Mutating a minibinder against a VapC45 PIN-like domain

A phenylalanine in a surface loop, with a proline beside it, marked the binding site on the VapC45 PIN-like domain-containing protein from Acidobacteriaceae. A 70-residue minibinder faced this loop and the neighboring helices with its own second and fourth helices.

Target: MGDAQGQGCIEQIVFFLDENHCGNKHLHAVFQELKIDYEKHTDHFPRGIEDTVWLPIVAKHGWIVLTADARIRLNALERQAIKRNKLRFFYFSRNDFGGAEMGTILRRALPRMVELSQTQAPPFAASISRNSDVTLRDTSEDL

Starting binder: LEEILREAAAAPDNDRKASLFMKFLVEGLQERPSEEFERLAADFFRRHAGRFSPSVRAFARDFMREYLFQ

Predicted complex (target, then binder):
């Protein structure tokens, strides 16, 4: 299955929708339309599980986190988890985007998100704006 | 590490119990699992996983199989 050494540039990209996004069917439709694999918090973790617990598990699978809350990257425990586990994070730049609006934004942003995930060394956090701009906000030096 | 399992065993809330068990698994992986760690994980799962939701139970079992018992 995997080549432990000399592995090629082809990575299976799998996004992980955090607890706040698991019910947003508009996001599901985008991943499905664009044929990009994704996983959901509620399929794997109990409600209320601590970020310091599920983030290392997600990291072990190599999944790329999509979250609505920029404050996650500012939380000291969360920043440590991102750095220690070399996580790749994307977040919508505002908490008040509507569910359908997030789907529209994501549809346009997702190709860039995939490209960045394949080219930018983890750990990183990048924002997704209303205009679907994907902007790198934090790298290993910042975390 | 054994302190986390004691807390998990005592937790009355099923989601809390599952969360603490997953914490135990994660921390054990960071410390290089031993045969004792694997036995404690398997014993706890056998005794308590019936209280987890089906999806969480399946994920925990698959996680242990993939990362602990290999």
């Amino acid at each position: 299955m995997g080549d432990a050494q000399g592995q090629g540039c082809i990575e299976q990209i799998v996004f992980f929708l955090d607890e706040n996004h698991c019910g947003n069917k508009h996001l599901h439709a985008v991943f499905q339309e664009l044929k990009i694999d994704y996983e959901k918090h509620t399929d794997h973790f109990p409600r209320g599980i601590e970020d310091t617990v599920w983030l290392p598990i997600v990291a072990k699978h190599g999944w790329i986190v999509l979250t609505a809350d920029a404050r996650i990257r500012l939380n000291a425990l969360e920043r440590q988890a991102i750095k220690r586990n070399k996580l790749r994070f994307f977040y919508f730049s505002r908490n008040d985007f509507g569910g359908a609006e997030m789907g529209t934004i994501l549809r346009r942003a997702l190709p860039r998100m995939v490209e960045l995930s394949q080219t930018q060394a983890p750990p990183f956090a990048a924002s997704i704006s209303r205009n679907s701009d994907v902007t790198l906000r934090d790298t290993s030096e910042d975390l | 590490l054994e302190e986390i399992l004691r807390e998990a065993a005592a937790a009355p809330d099923n989601d809390r119990k599952a969360s603490l068990f997953m914490k135990f698994l994660v921390e054990g992986l960071q410390e290089r699992p031993s045969e004792e760690f694997e036995r404690l994980a398997a014993d706890f799962f056998r005794r308590h996983a019936g209280r987890f939701s089906p999806s969480v139970r399946a994920f925990a079992r698959d996680f242990m199989r993939e990362y602990l018992f290999q």

All structures and outcomes here were computed from models of the interface, and none was measured. Each step was compared with the baseline, the best design up to that point.

Step 1. Isoleucine in place of the binder's Asp15 greatly reduced predicted binding. The aspartate, in helix 2, had rested on target Pro46 and formed a salt bridge with target Arg47; the mutant could not be placed reliably. Isoleucine has no charge to offer arginine, which may explain the loss.

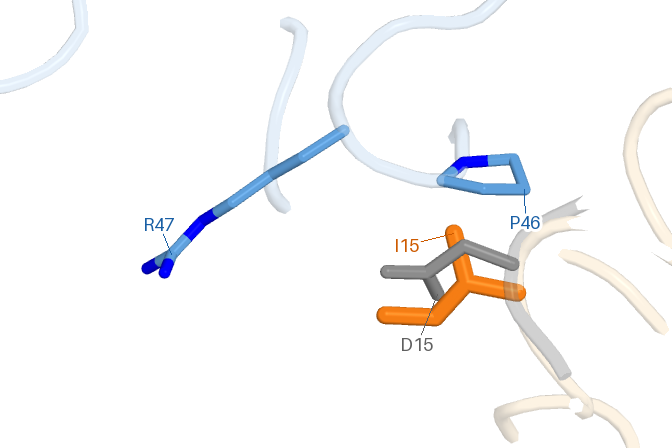
Isoleucine in place of Asp15 near Pro46 and Arg47, with the old side chain gray, the new one orange and target residues blue. Throughout, dashed lines are the polar contacts of just the one model drawn; the text follows the consensus of the predictions, so the two can differ.

Step 2. With lysine in place of Asp15 and leucine in place of Phe63, the binder ranked worse. Lys15, carrying the same charge as target Arg47, found no lasting partner. In helix 4, Phe63 had spanned target Ile57, Lys60 and His61, whereas the smaller leucine reached only Ile57. The binder shifted, gaining a salt bridge from its Glu27 to target Arg84 but losing packing along the target loop. Either mutation could have been responsible.

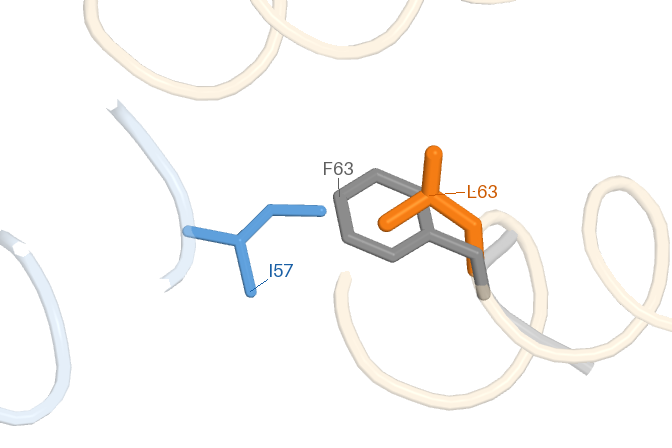
Leucine in place of Phe63 beside target Ile57, with the old binder laid onto the new pose.

Step 3. Asparagine in place of Ser19, together with histidine in place of Leu29, made binding far less likely by the model. These helix 2 residues had lain against target Ile49 and Lys60, respectively, and the mutant had no dependable pose. Crowding at 19 and lost nonpolar contact at 29 were both plausible causes.

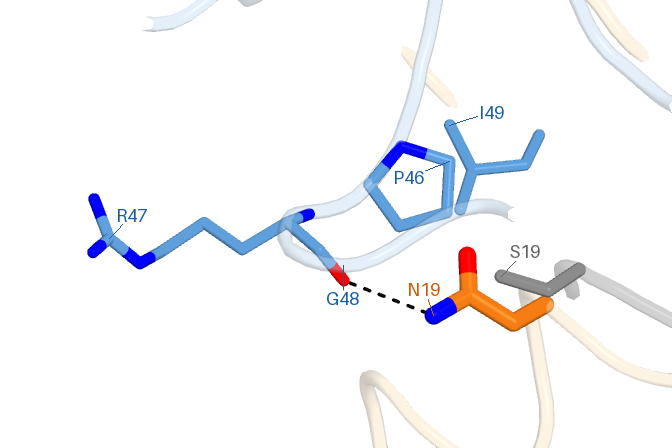
Asparagine in place of Ser19 near target Pro46, Arg47, Gly48 and Ile49.

Step 4. Glutamine in place of Leu29 lowered predicted affinity. Leucine had packed against target Lys60, but glutamine held no steady contact, and the binder's Phe63 and Tyr67 also lost interactions with that lysine. New contacts with target Glu50 and Asp43 did not compensate. Lysine has a long hydrocarbon stem, which probably suited leucine better than a polar amide.

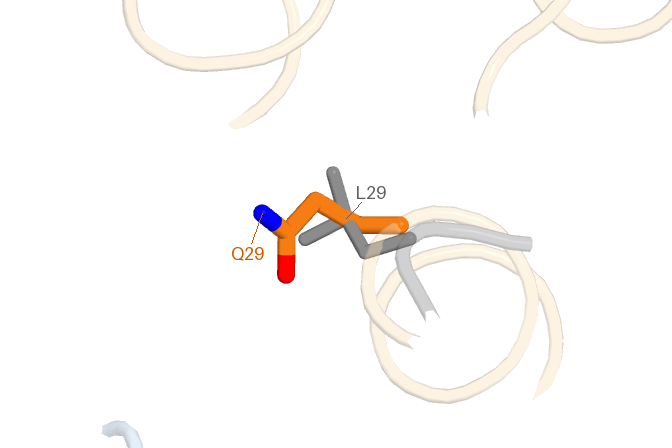
Glutamine in place of Leu29, with the old binder laid onto the new pose and no target residue near enough to draw.

Step 5. Methionine in place of Val56 and leucine in place of Phe59 were together predicted to destabilize the complex severely. From helix 4, the valine had touched target Phe45 and Pro46, while the phenylalanine lay among target His44, Phe45, Ile57 and His61. No convincing pose remained. Lengthening one side chain and shrinking its neighbor may have spoiled a close fit, though their effects were not separated.

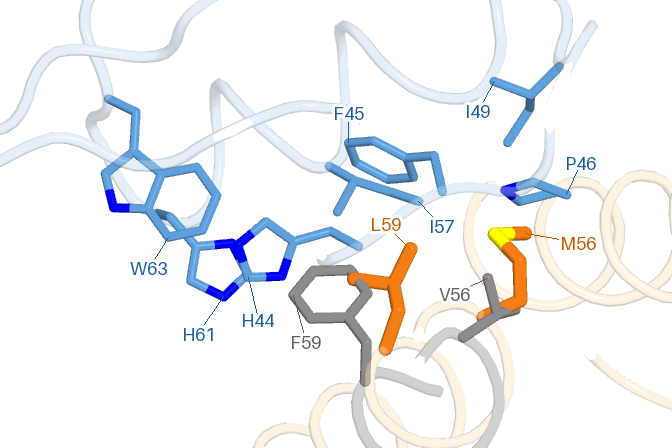
Methionine in place of Val56 and leucine in place of Phe59, laid onto the earlier pose near target His44, Phe45, Pro46, Ile57 and His61.

Step 6. Phenylalanine in place of Tyr67 improved predicted binding. The tyrosine, near the end of helix 4, had packed against target Lys60 and hydrogen-bonded to its backbone. Phenylalanine gave up that bond but lay against both Lys60 and His61, and the binder's Phe59 now reached target Trp63. Removing the hydroxyl apparently let the ring settle more snugly. This design became the baseline.

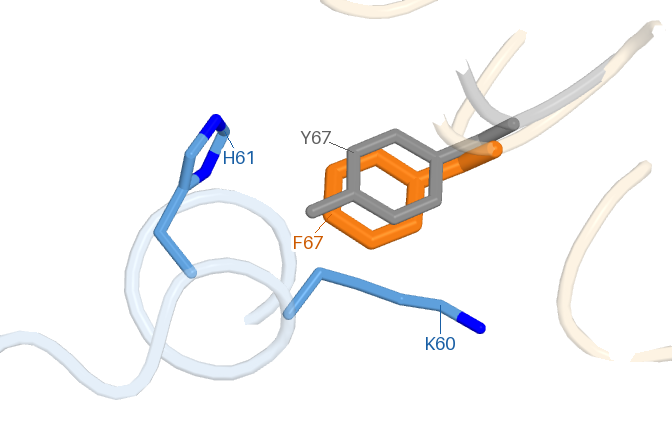
Phenylalanine in place of Tyr67 beside target Lys60 and His61.

Step 7. Glutamate in place of Gln30 and glycine in place of Arg32 left predicted binding essentially unchanged. Neither position, in helix 2 and the following loop, touched the target consistently before or after. The pair was not kept.

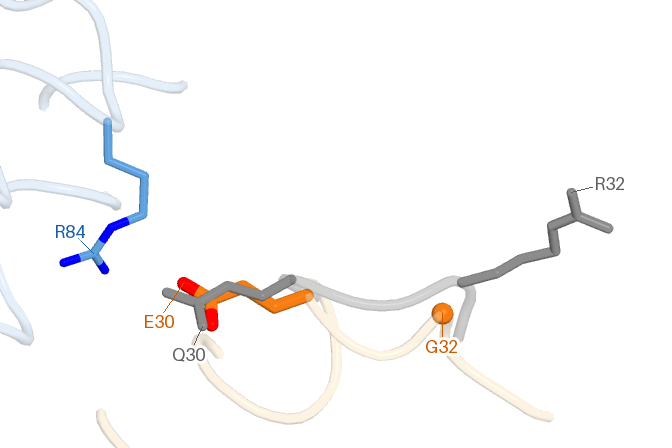
Glutamate in place of Gln30 and glycine in place of Arg32, with target Arg84.

Step 8. Glutamate in place of Gln30, on its own, ranked about level with the baseline. Unlike the glutamine, it grazed target Arg84, but the opposite charges formed no steady salt bridge. It was dropped.

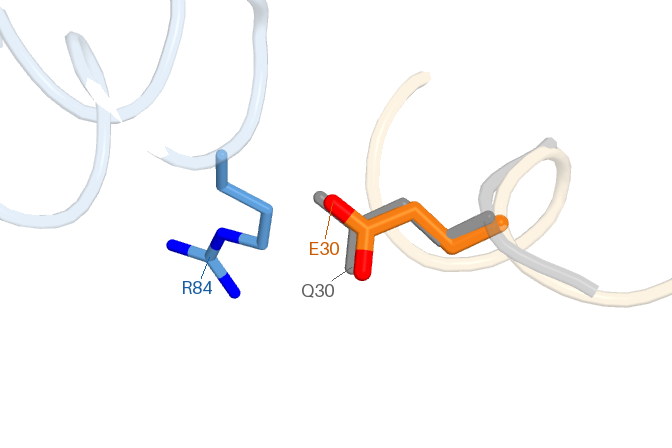
Glutamate in place of Gln30 near target Arg84.

Step 9. Methionine in place of Ala18 plus tyrosine in place of Phe59 gave lower predicted affinity. Met18, in helix 2, touched target Pro46 as alanine had. Tyr59 gained a hydrogen bond to target His61 but lost Trp63, and the binder's Met22, Val56 and Phe63 each gave up some packing. Added bulk at either position may have pushed the surfaces apart.

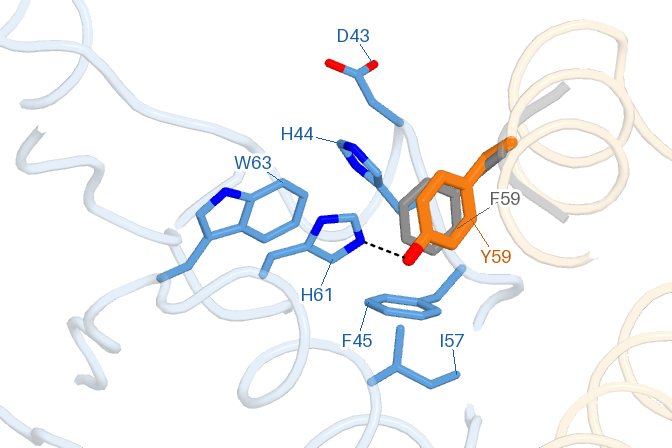
Tyrosine in place of Phe59 among target His44, Phe45, Ile57, His61 and Trp63.

Step 10. With glutamate in place of Ser55 and glutamine in place of Phe67, predicted binding fell sharply. Ser55, in helix 4, had sat against target Asp43, and Phe67 against Lys60 and His61; the mutant had no trustworthy pose. Repulsion between neighboring acids, loss of the ring, or both could account for this.

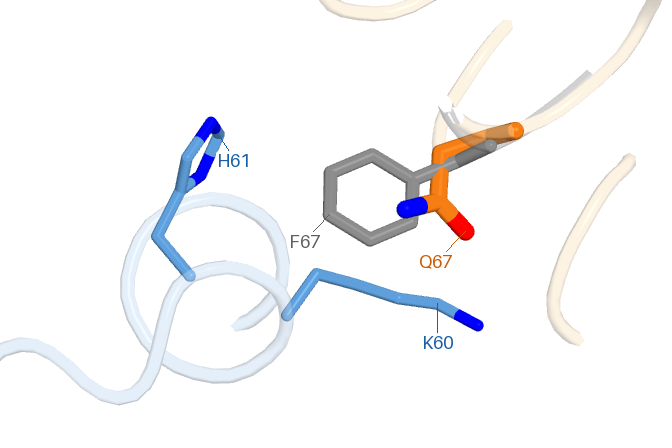
Glutamine in place of Phe67, laid onto the earlier pose beside target Lys60 and His61.

Step 11. Glutamate in place of Phe67 ranked worse. It still packed against target Lys60 and added a salt bridge to it, but left His61. An exposed charge pair competes with water, and this one seemed worth less than the ring's packing.

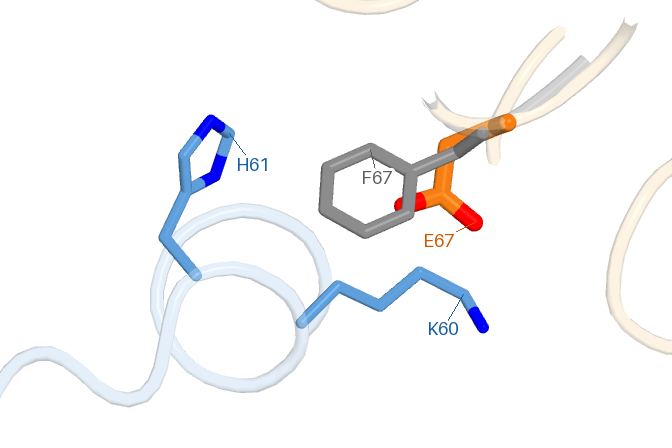
Glutamate in place of Phe67 near target Lys60 and His61.

Step 12. Leucine in place of Lys23 made the binder much less likely to bind, by the model. The lysine, in helix 2, had rested on target Val53, and without it the pose became uncertain. That contact alone did not explain the result, since leucine should suit valine. The lysine's flexibility, or its charge near target Glu50, may have mattered.

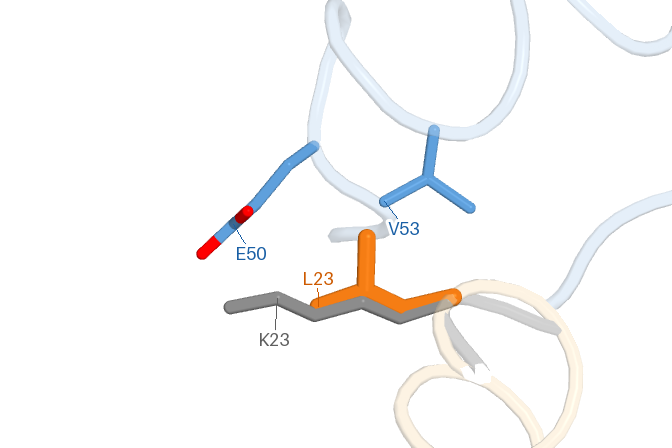
Leucine in place of Lys23, laid onto the earlier pose near target Glu50 and Val53.

Step 13. Phenylalanine in place of Val56 was predicted to destabilize the complex strongly. Valine had fitted against target Phe45 and Pro46, but the mutant found no reliable placement. Along with the methionine in step 5, this suggested little room for a larger side chain.

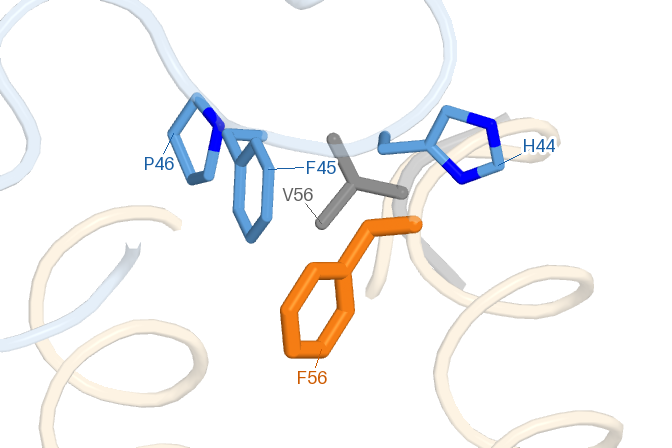
Phenylalanine in place of Val56 near target His44, Phe45 and Pro46.

Step 14. Glycine in place of Leu1 ranked far better. Neither residue, at the binder's amino terminus, made steady contact with the target, so the contacts did not explain the gain. Gly1 joined Phe67 in the baseline.

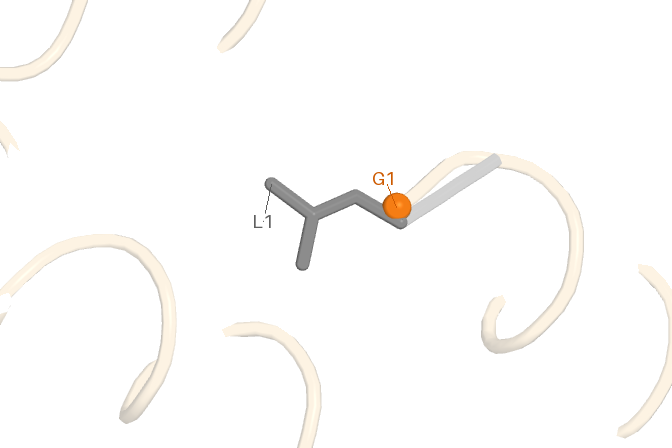
Glycine in place of Leu1, with no target residue near enough to draw.

Step 15. Proline in place of Asp15 left predicted affinity much lower. The aspartate's contacts with target Pro46 and Arg47 gave way to an unresolved pose. Proline constrains the backbone, but the shared feature of all replacements tried here was loss of the negative charge, making the salt bridge the likelier explanation.

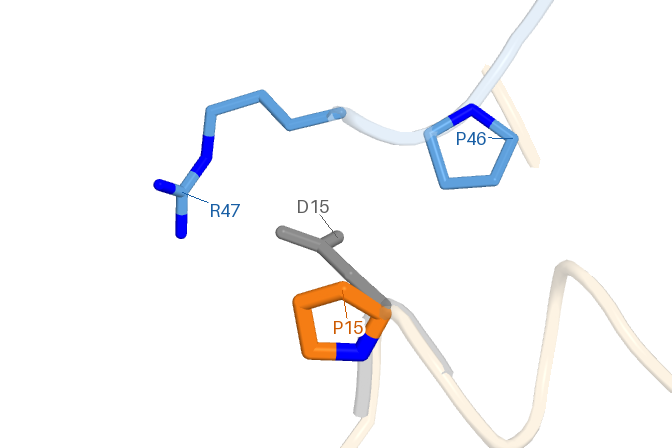
Proline in place of Asp15, laid onto the earlier pose near target Pro46 and Arg47.

Step 16. Methionine in place of Phe67 reduced predicted binding. The ring had covered target Lys60 and His61, while methionine stayed on neither. Hydrophobicity alone seemed insufficient, and a flat, rigid side chain probably fitted better.

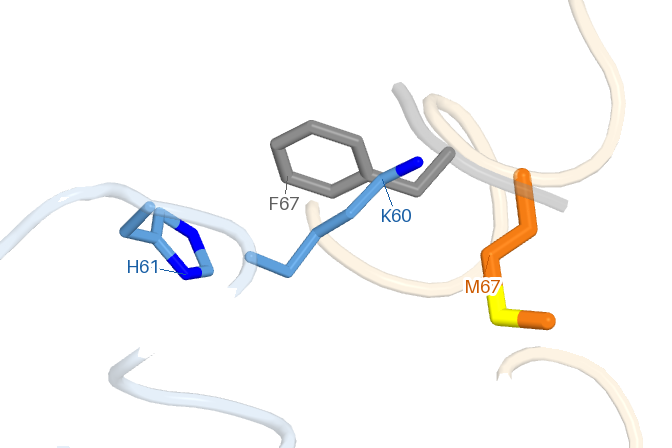
Methionine in place of Phe67 near target Lys60 and His61.

Step 17. Phenylalanine in place of Met22, with glycine in place of Arg32, raised predicted affinity. In helix 2, Phe22 met the same target residues as methionine had: Phe45, Pro46, Ile49 and Ile57. Position 32 stayed out of contact, and the binder's Arg16 lost its salt bridge to target Glu50. The ring may have filled this nonpolar patch more fully, an inference consistent with steps 7 and 8, although Phe22 was never tried alone. Both mutations were kept.

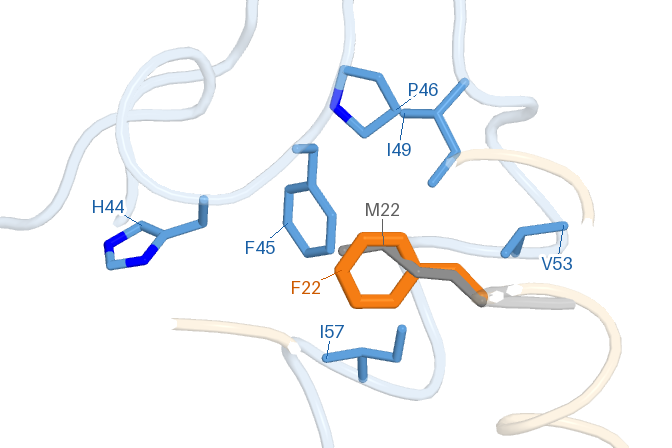
Phenylalanine in place of Met22 among target Phe45, Pro46, Ile49 and Ile57.

That design was the best overall. Carrying Gly1, Phe22, Gly32 and Phe67, it ranked far better than the starting binder and had a confidently predicted interface.

Final binder: GEEILREAAAAPDNDRKASLFFKFLVEGLQEGPSEEFERLAADFFRRHAGRFSPSVRAFARDFMREFLFQ

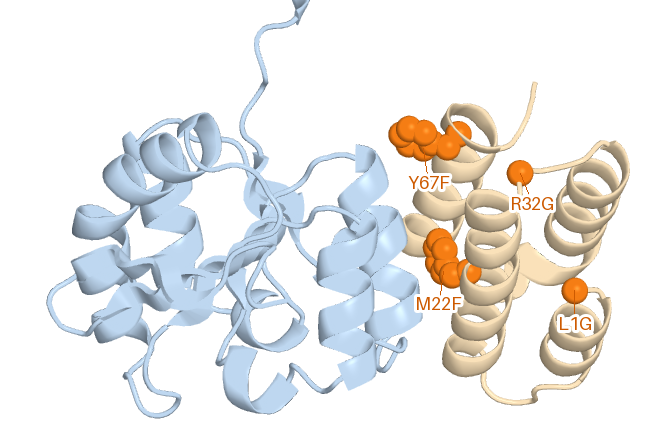
The final complex, with the target pale blue, the binder pale orange and side chains that differ from the start as orange spheres.

The predictions favored a binder that covered the target's Phe45, Pro46, Ile49 and Ile57, and continued over Lys60 and His61, with phenylalanines at binder positions 22, 59, 63 and 67. The evidence was clearest at 67, as the other rings were varied only in paired mutations. Around them, the preferred design kept a compact valine at 56, leucine at 29 against target Lys60, and lysine at 23 over target Val53. Aspartate at 15 answered target Arg47, and the small Ala18, Ser19 and Ser55 lay close against the target. Glycine at position 1 was favored for reasons the interface did not reveal.

The changes to avoid, by these predictions, were removing the charge at 15 or 23, enlarging 56, making 29 polar, and giving up the ring at 67. On this surface, a new hydrogen bond or salt bridge did not make up for lost packing.